# Substitutions in a minibinder against NADPH-dependent 7-cyano-7-deazaguanine reductase

The binder covers an exposed strand of the target, the loop leading into that strand, and a neighbouring helix with acidic side chains. The target is NADPH-dependent 7-cyano-7-deazaguanine reductase from Actinomycetota, possibly a single domain of it, and the binder has 65 residues. All structures and effects on binding here are computed predictions, not laboratory measurements.

Target sequence: MVRRANHYQEASMQRGDERVLGRDARGPIRADEIDTVPWAHGGKDAVVEFATDELTAICPVTGQPDFYDLKLTYRPRERLLESKAMKLYLWGFREKGAFAEDLAATLLDDLVAACDPVEMTVDLTQQVRGGLKIRTVVRHTG

Starting binder: MERLVVILRSSDLERILRKAERVRRHMILRYGELYRARIEMRPVPAEDGDGGELEYEADVYIEKQ

In the starting model, the binder's first strand pairs with target Lys133 to Arg139 through backbone hydrogen bonds. The binder's first helix runs from target Leu132 across Phe99 and Glu101 to Asp109. Each step modifies the running best, initially this design, and is compared with it.

## Step 1: Glu47 to Lys

Glu47 to Lys, applied to this binder, yields a much looser predicted binder. Glu47 sits in a binder loop and forms a salt bridge with target Lys133, whereas the variant has no reliable docked position. Reversing the charge brings like charges together, so repulsion is a plausible cause. The starting design stays.

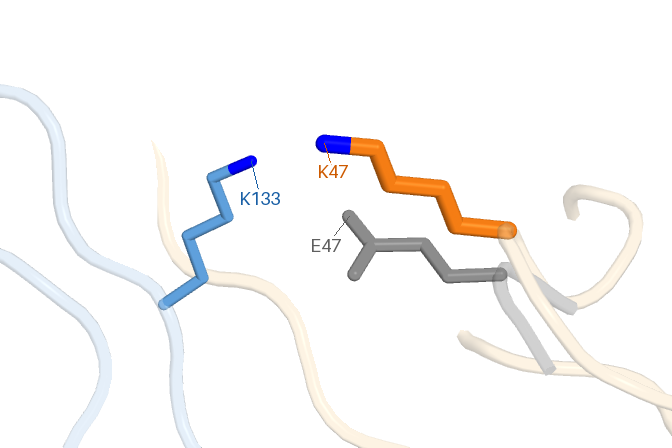
Glu47 to Lys, overlaid on the earlier pose near target Lys133, with the old side chain gray, the new one orange and target residues blue. These views use one predicted model apiece and draw its polar contacts as dashes; the description keeps to bonds found in a majority of the models.

## Step 2: Val23 to Arg and Tyr31 to Val

According to the structural model, Val23 to Arg with Tyr31 to Val sharply decreases binding. In the binder's first helix, Val23 rests against target Glu101 and Tyr31 hydrogen-bonds to target Asp109. The variant cannot be placed with confidence. Arginine may be too bulky, and valine lacks tyrosine's hydroxyl, but their effects cannot be separated here. Both are dropped.

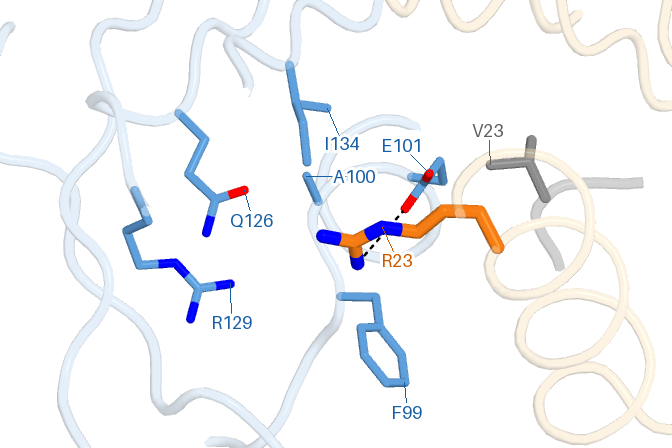
Val23 to Arg among target Phe99, Glu101, Gln126, Arg129 and Ile134.

## Step 3: Val23 to Ala

Quick pass on Val23 to Ala: it seems to hurt predicted binding badly. No dependable pose remains. Alanine presumably falls short of target Glu101, where valine's branched side chain makes contact. Together with step 2, this suggests a pocket suited to valine's size, and Val23 stays.

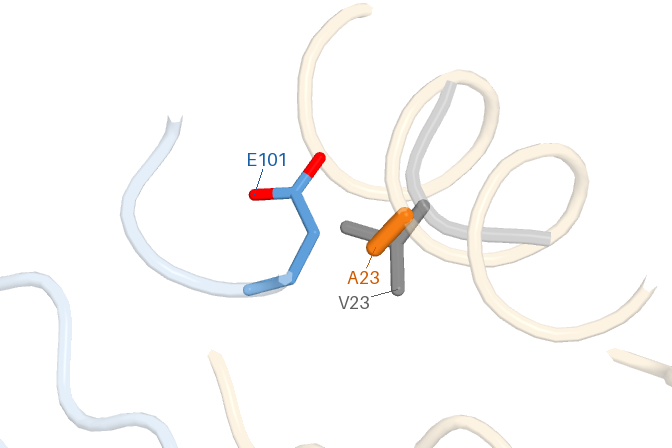
Val23 to Ala beside target Glu101.

## Step 4: Val6 to Arg

Val6 to Arg yields a far looser binder in the prediction. Val6, on the binder's pairing strand, only grazes target Ile134, Arg135 and Thr136, yet the variant docks unreliably. Such light contacts explain little, though a long, charged side chain may disturb packing around the strand. Val6 is retained.

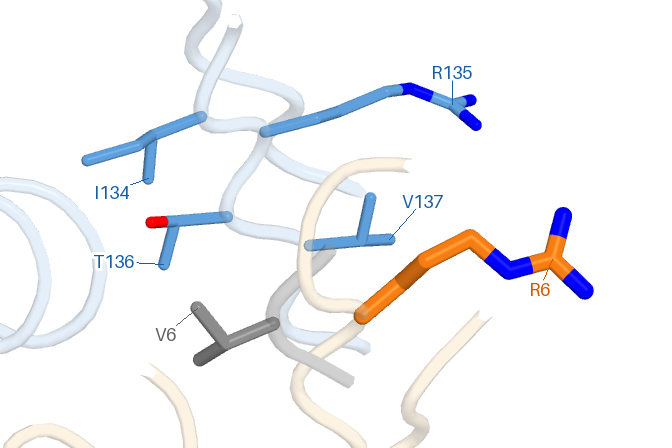
Val6 to Arg alongside target Ile134 to Val137.

## Step 5: Ile7 to Asp and Leu8 to Gln

The model has Ile7 to Asp with Leu8 to Gln greatly decreasing binding. Binder Ile7 pairs its backbone with target Arg135 and lies against that side chain, while Leu8 contacts target Ile134. The variant has no trustworthy pose. Two polar replacements probably remove useful hydrophobic packing, though either could be responsible. Neither is kept.

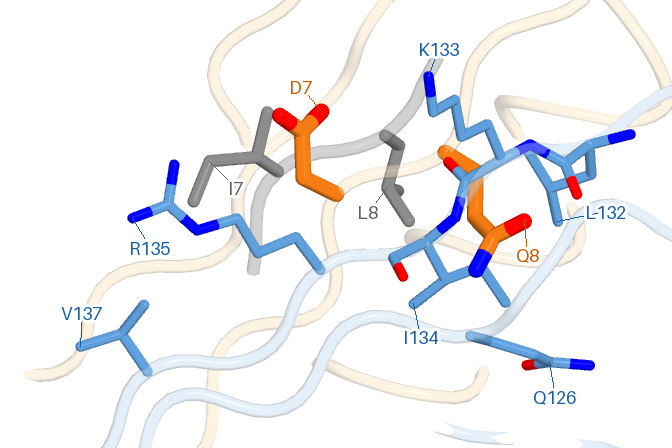
Ile7 to Asp and Leu8 to Gln, overlaid on the earlier pose near target Leu132, Ile134 and Arg135.

## Step 6: Ser10 to Ala

At a first look, Ser10 to Ala seems to hurt modelled binding severely. At the end of the binder's strand, Ser10 hydrogen-bonds to the backbone of target Gly131 and touches Leu132. With alanine, the placement becomes uncertain. The hydroxyl likely anchors this end of the pairing, so serine stays.

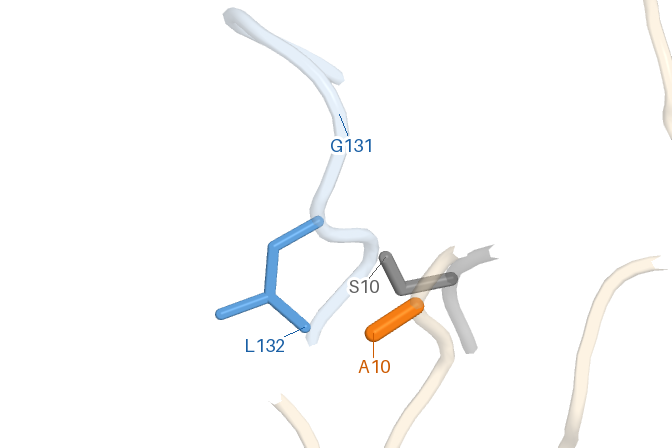
Ser10 to Ala, overlaid on the earlier pose beside target Gly131 and Leu132.

## Step 7: Arg9 to Lys

Arg9 to Lys is predicted to yield a much looser binder. Binder Arg9 pairs backbone to backbone with target Lys133, and the variant finds no convincing pose. Lysine keeps both the backbone groups and the charge, so the contacts do not explain this result. Arg9 remains.

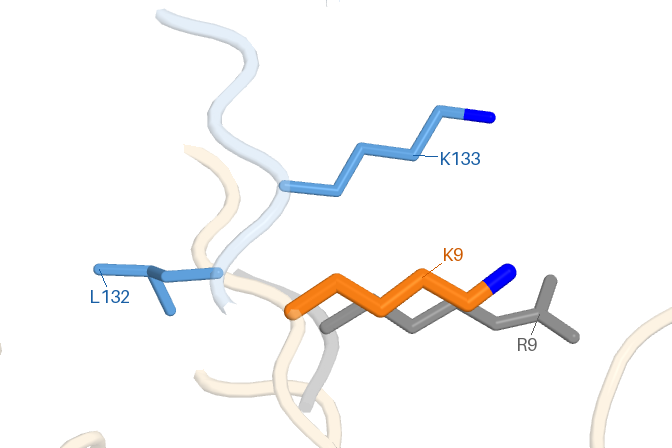
Arg9 to Lys, overlaid on the earlier pose near target Leu132 and Lys133.

## Step 8: Arg15 to Leu

According to the structural model, Arg15 to Leu increases binding. Arg15, in the binder's first helix, lies against target Leu132, while leucine makes only light contact with Gly130 and Leu132. Along the strand, binder Leu4 and Val6 gain packing with target Thr136, and Glu2 with target Arg139. Binder Lys19 and His26 lose their polar bonds to target Glu101, and Met1 leaves target Leu108.

An uncharged side chain may suit this nonpolar loop and let the strand settle more closely. This variant becomes the running best.

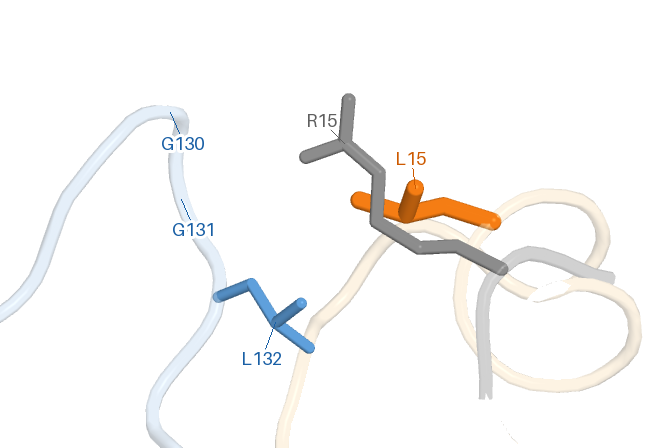
Arg15 to Leu beside target Gly130, Gly131 and Leu132.

## Step 9: Glu47 to Leu

Quick pass on Glu47 to Leu: it seems binding-neutral in the model. The salt bridge to target Lys133 disappears, and leucine makes no lasting target contact. The bridge therefore looks dispensable on this background, which points to the added positive charge as the trouble in step 1. With no gain, Glu47 stays.

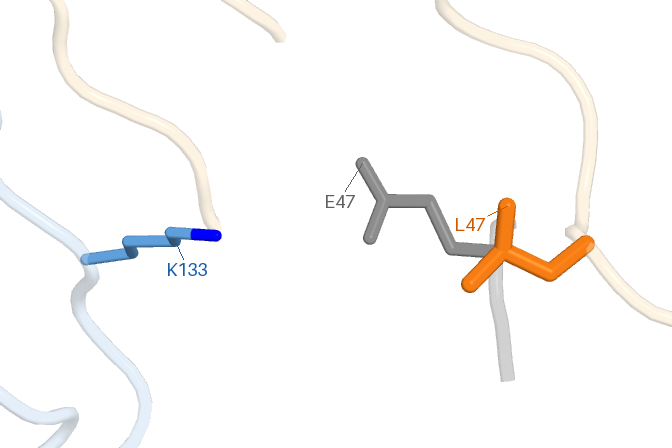
Glu47 to Leu near target Lys133.

## Step 10: Leu8 to Ile

Leu8 to Ile, applied to the running best, yields a far looser predicted binder. Binder Leu8 now touches both target Leu132 and Ile134, but isoleucine reaches only Ile134. Binder Lys19 shifts from Leu132 to Ile134, His26 regains target Glu101, and Glu2 loses its packing and salt bridge with target Arg139. Branching closer to the backbone apparently fits this hydrophobic patch poorly, so shape seems to matter as well as hydrophobicity. Leu8 stays.

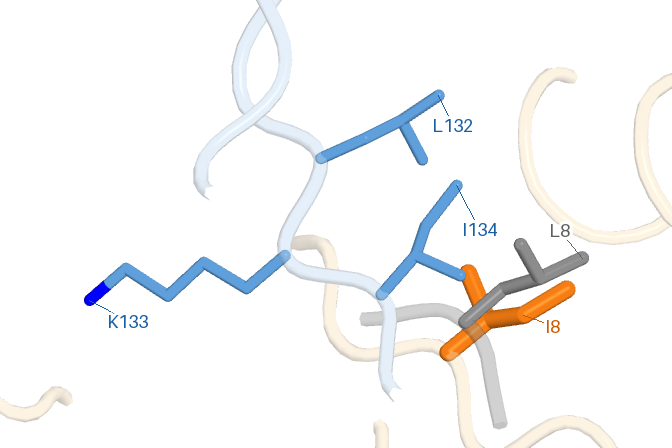
Leu8 to Ile against target Leu132, Lys133 and Ile134.

## Step 11: Ile7 to Asp

In the structural model, Ile7 to Asp alone strongly decreases binding. The backbone pairing and packing with target Arg135 give way to an uncertain pose. Aspartate could in principle form a salt bridge with arginine, but it favors strands poorly and offers little nonpolar surface. This substitution may have been enough to cause the loss in step 5, and it is discarded.

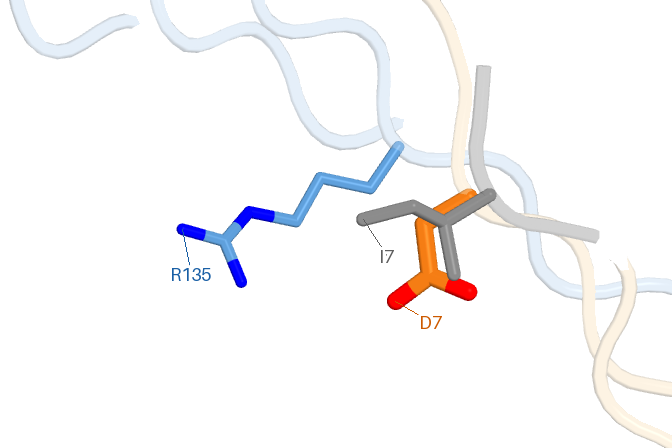
Ile7 to Asp, overlaid on the earlier pose beside target Arg135.

## Step 12: Arg3 to Tyr and His26 to Asn

A first look at Arg3 to Tyr with His26 to Asn: the pair seems to help predicted binding. On the binder's strand, Tyr3 keeps the backbone pairing with target Arg139 and adds side-chain packing there. On the helix, His26 touches target Phe99 and hydrogen-bonds to Asp102, whereas Asn26 gives up Phe99 and bonds to both Glu101 and Asp102.

Tyrosine may relieve repulsion between arginines, and asparagine's amide suits the acidic pair. Neither is tested alone, so the credit cannot be assigned. Both enter the running best.

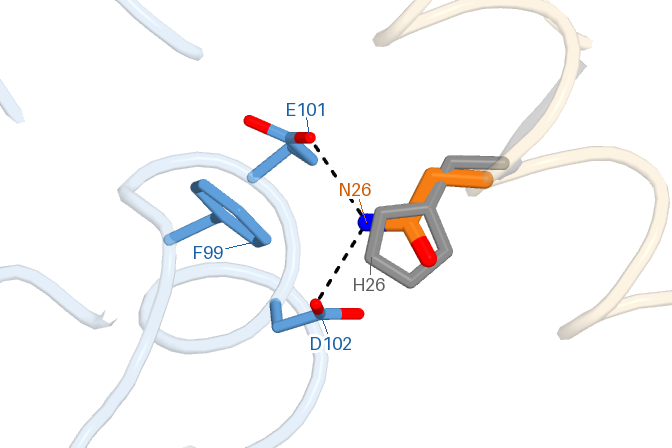
His26 to Asn near target Phe99, Glu101 and Asp102.

## Step 13: Arg30 to Lys and Pro43 to Leu

Arg30 to Lys with Pro43 to Leu yields a looser binder in the computation. Binder Arg30 forms salt bridges with target Asp102 and Asp109, hydrogen-bonds to Thr106 and rests on Ala105. Lysine keeps only the Ala105 contact. Position 43, on the binder's second strand, has no persistent target contact with either residue. Losing arginine's broad guanidinium group is the likelier cause, though an effect of Leu43 on the fold is possible. Both are dropped.

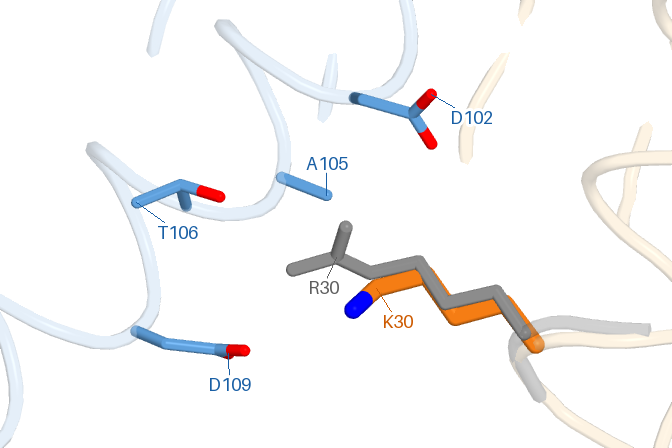
Arg30 to Lys facing target Asp102, Ala105, Thr106 and Asp109.

## Step 14: Arg22 to Gln and Met27 to Lys

According to the model, Arg22 to Gln with Met27 to Lys decreases binding greatly. In the binder's helix, Gln22 still touches target Phe99 but lacks arginine's salt bridge with Glu101. Met27 lies against Glu101, while lysine makes no stable target contact. Binder Lys19 picks up a salt bridge with Glu101, but farther away Met1 loses target Val138 and Glu2 loses its backbone pairing with target Arg139. Weaker support around Glu101 may shift the whole binder, with neither substitution singled out. The running best stands.

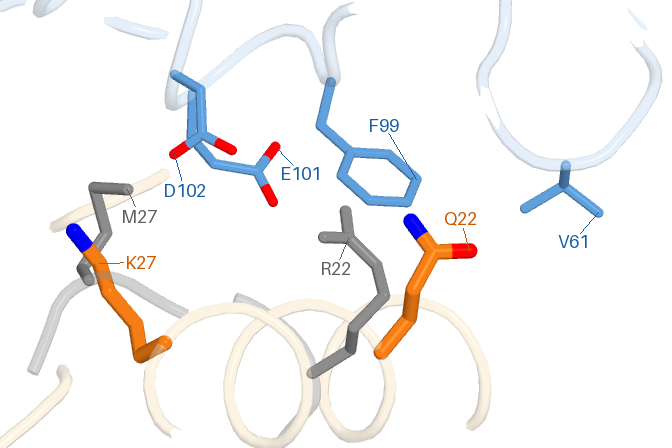
Arg22 to Gln and Met27 to Lys near target Phe99, Glu101 and Asp102.

## Step 15: Glu2 to Asp

Quick pass on Glu2 to Asp: predicted binding seems about unchanged. At the start of the binder's strand, aspartate keeps the backbone pairing and packing with target Arg139 but loses the salt bridge. It instead touches target His140 and Thr141 and hydrogen-bonds to the latter. The exchange appears to balance out, and Glu2 is kept.

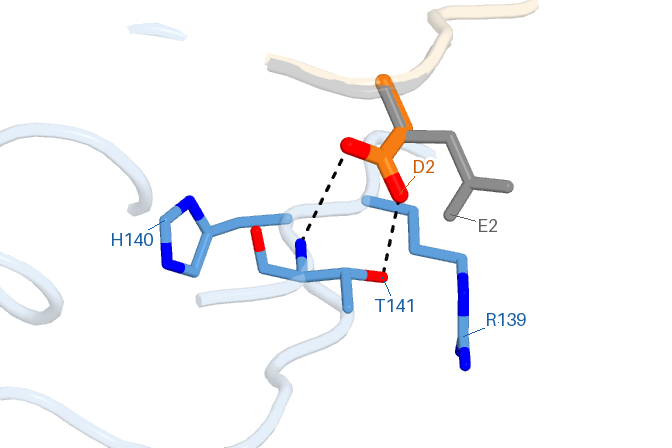
Glu2 to Asp beside target Arg139, His140 and Thr141.

## Step 16: Ala37 to Gly

Ala37 to Gly yields a binder predicted to be equivalent to the running best. Neither residue at this position on the binder's second strand holds a target contact. New packing of binder Val5 with target Val137, and of Met27 with target Asp102, brings no evident benefit. Ala37 stays.

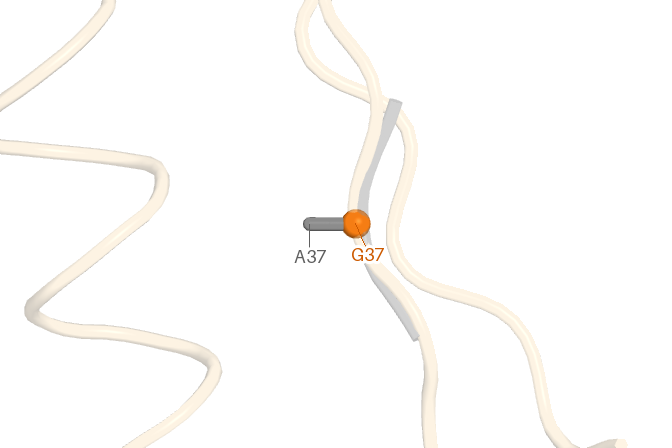
Ala37 to Gly, with no target residue close enough to be drawn.

## The resulting design

The overall best is the step 12 design, carrying Arg3 to Tyr, Arg15 to Leu and His26 to Asn. Its interface is modelled with confidence, and its predicted binding is far better than that of the start.

Final binder: MEYLVVILRSSDLELILRKAERVRRNMILRYGELYRARIEMRPVPAEDGDGGELEYEADVYIEKQ

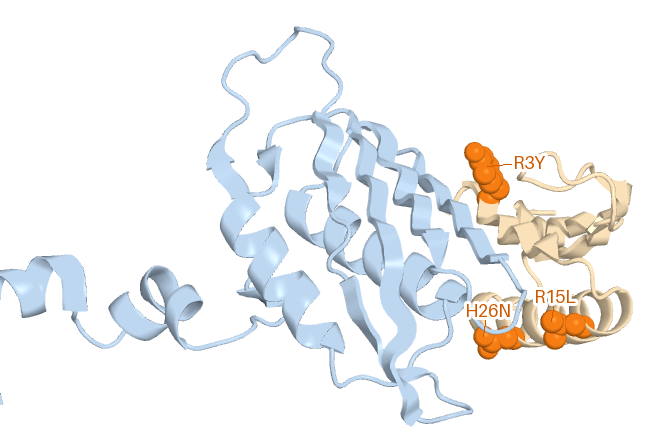
The final complex, with the target pale blue, the binder pale orange and side chains that differ from the start as orange spheres.

## What this target wants

The predictions favor a binder strand paired along target Lys133 to Arg139. They prefer Val6 and Ile7 to the charged replacements tried, leucine at binder position 8 to span target Leu132 and Ile134, and the Ser10 hydroxyl for the backbone of target Gly131. Binder Arg9 is preferred to lysine, for reasons that remain unclear.

On the binder's helix, they favor leucine over arginine at position 15 and valine at position 23. The target's acidic patch of Glu101, Asp102 and Asp109 appears best served by binder Arg22, Asn26 and Arg30, with Met27 packed alongside. These four preferences, like that for Tyr3 against target Arg139, rest on paired substitutions and are less certain.

Binder positions 2, 37 and 47 tolerate aspartate, glycine and leucine respectively. The predictions argue against a positive charge at position 47 facing target Lys133, and against assuming that similar side chains are interchangeable within the interface.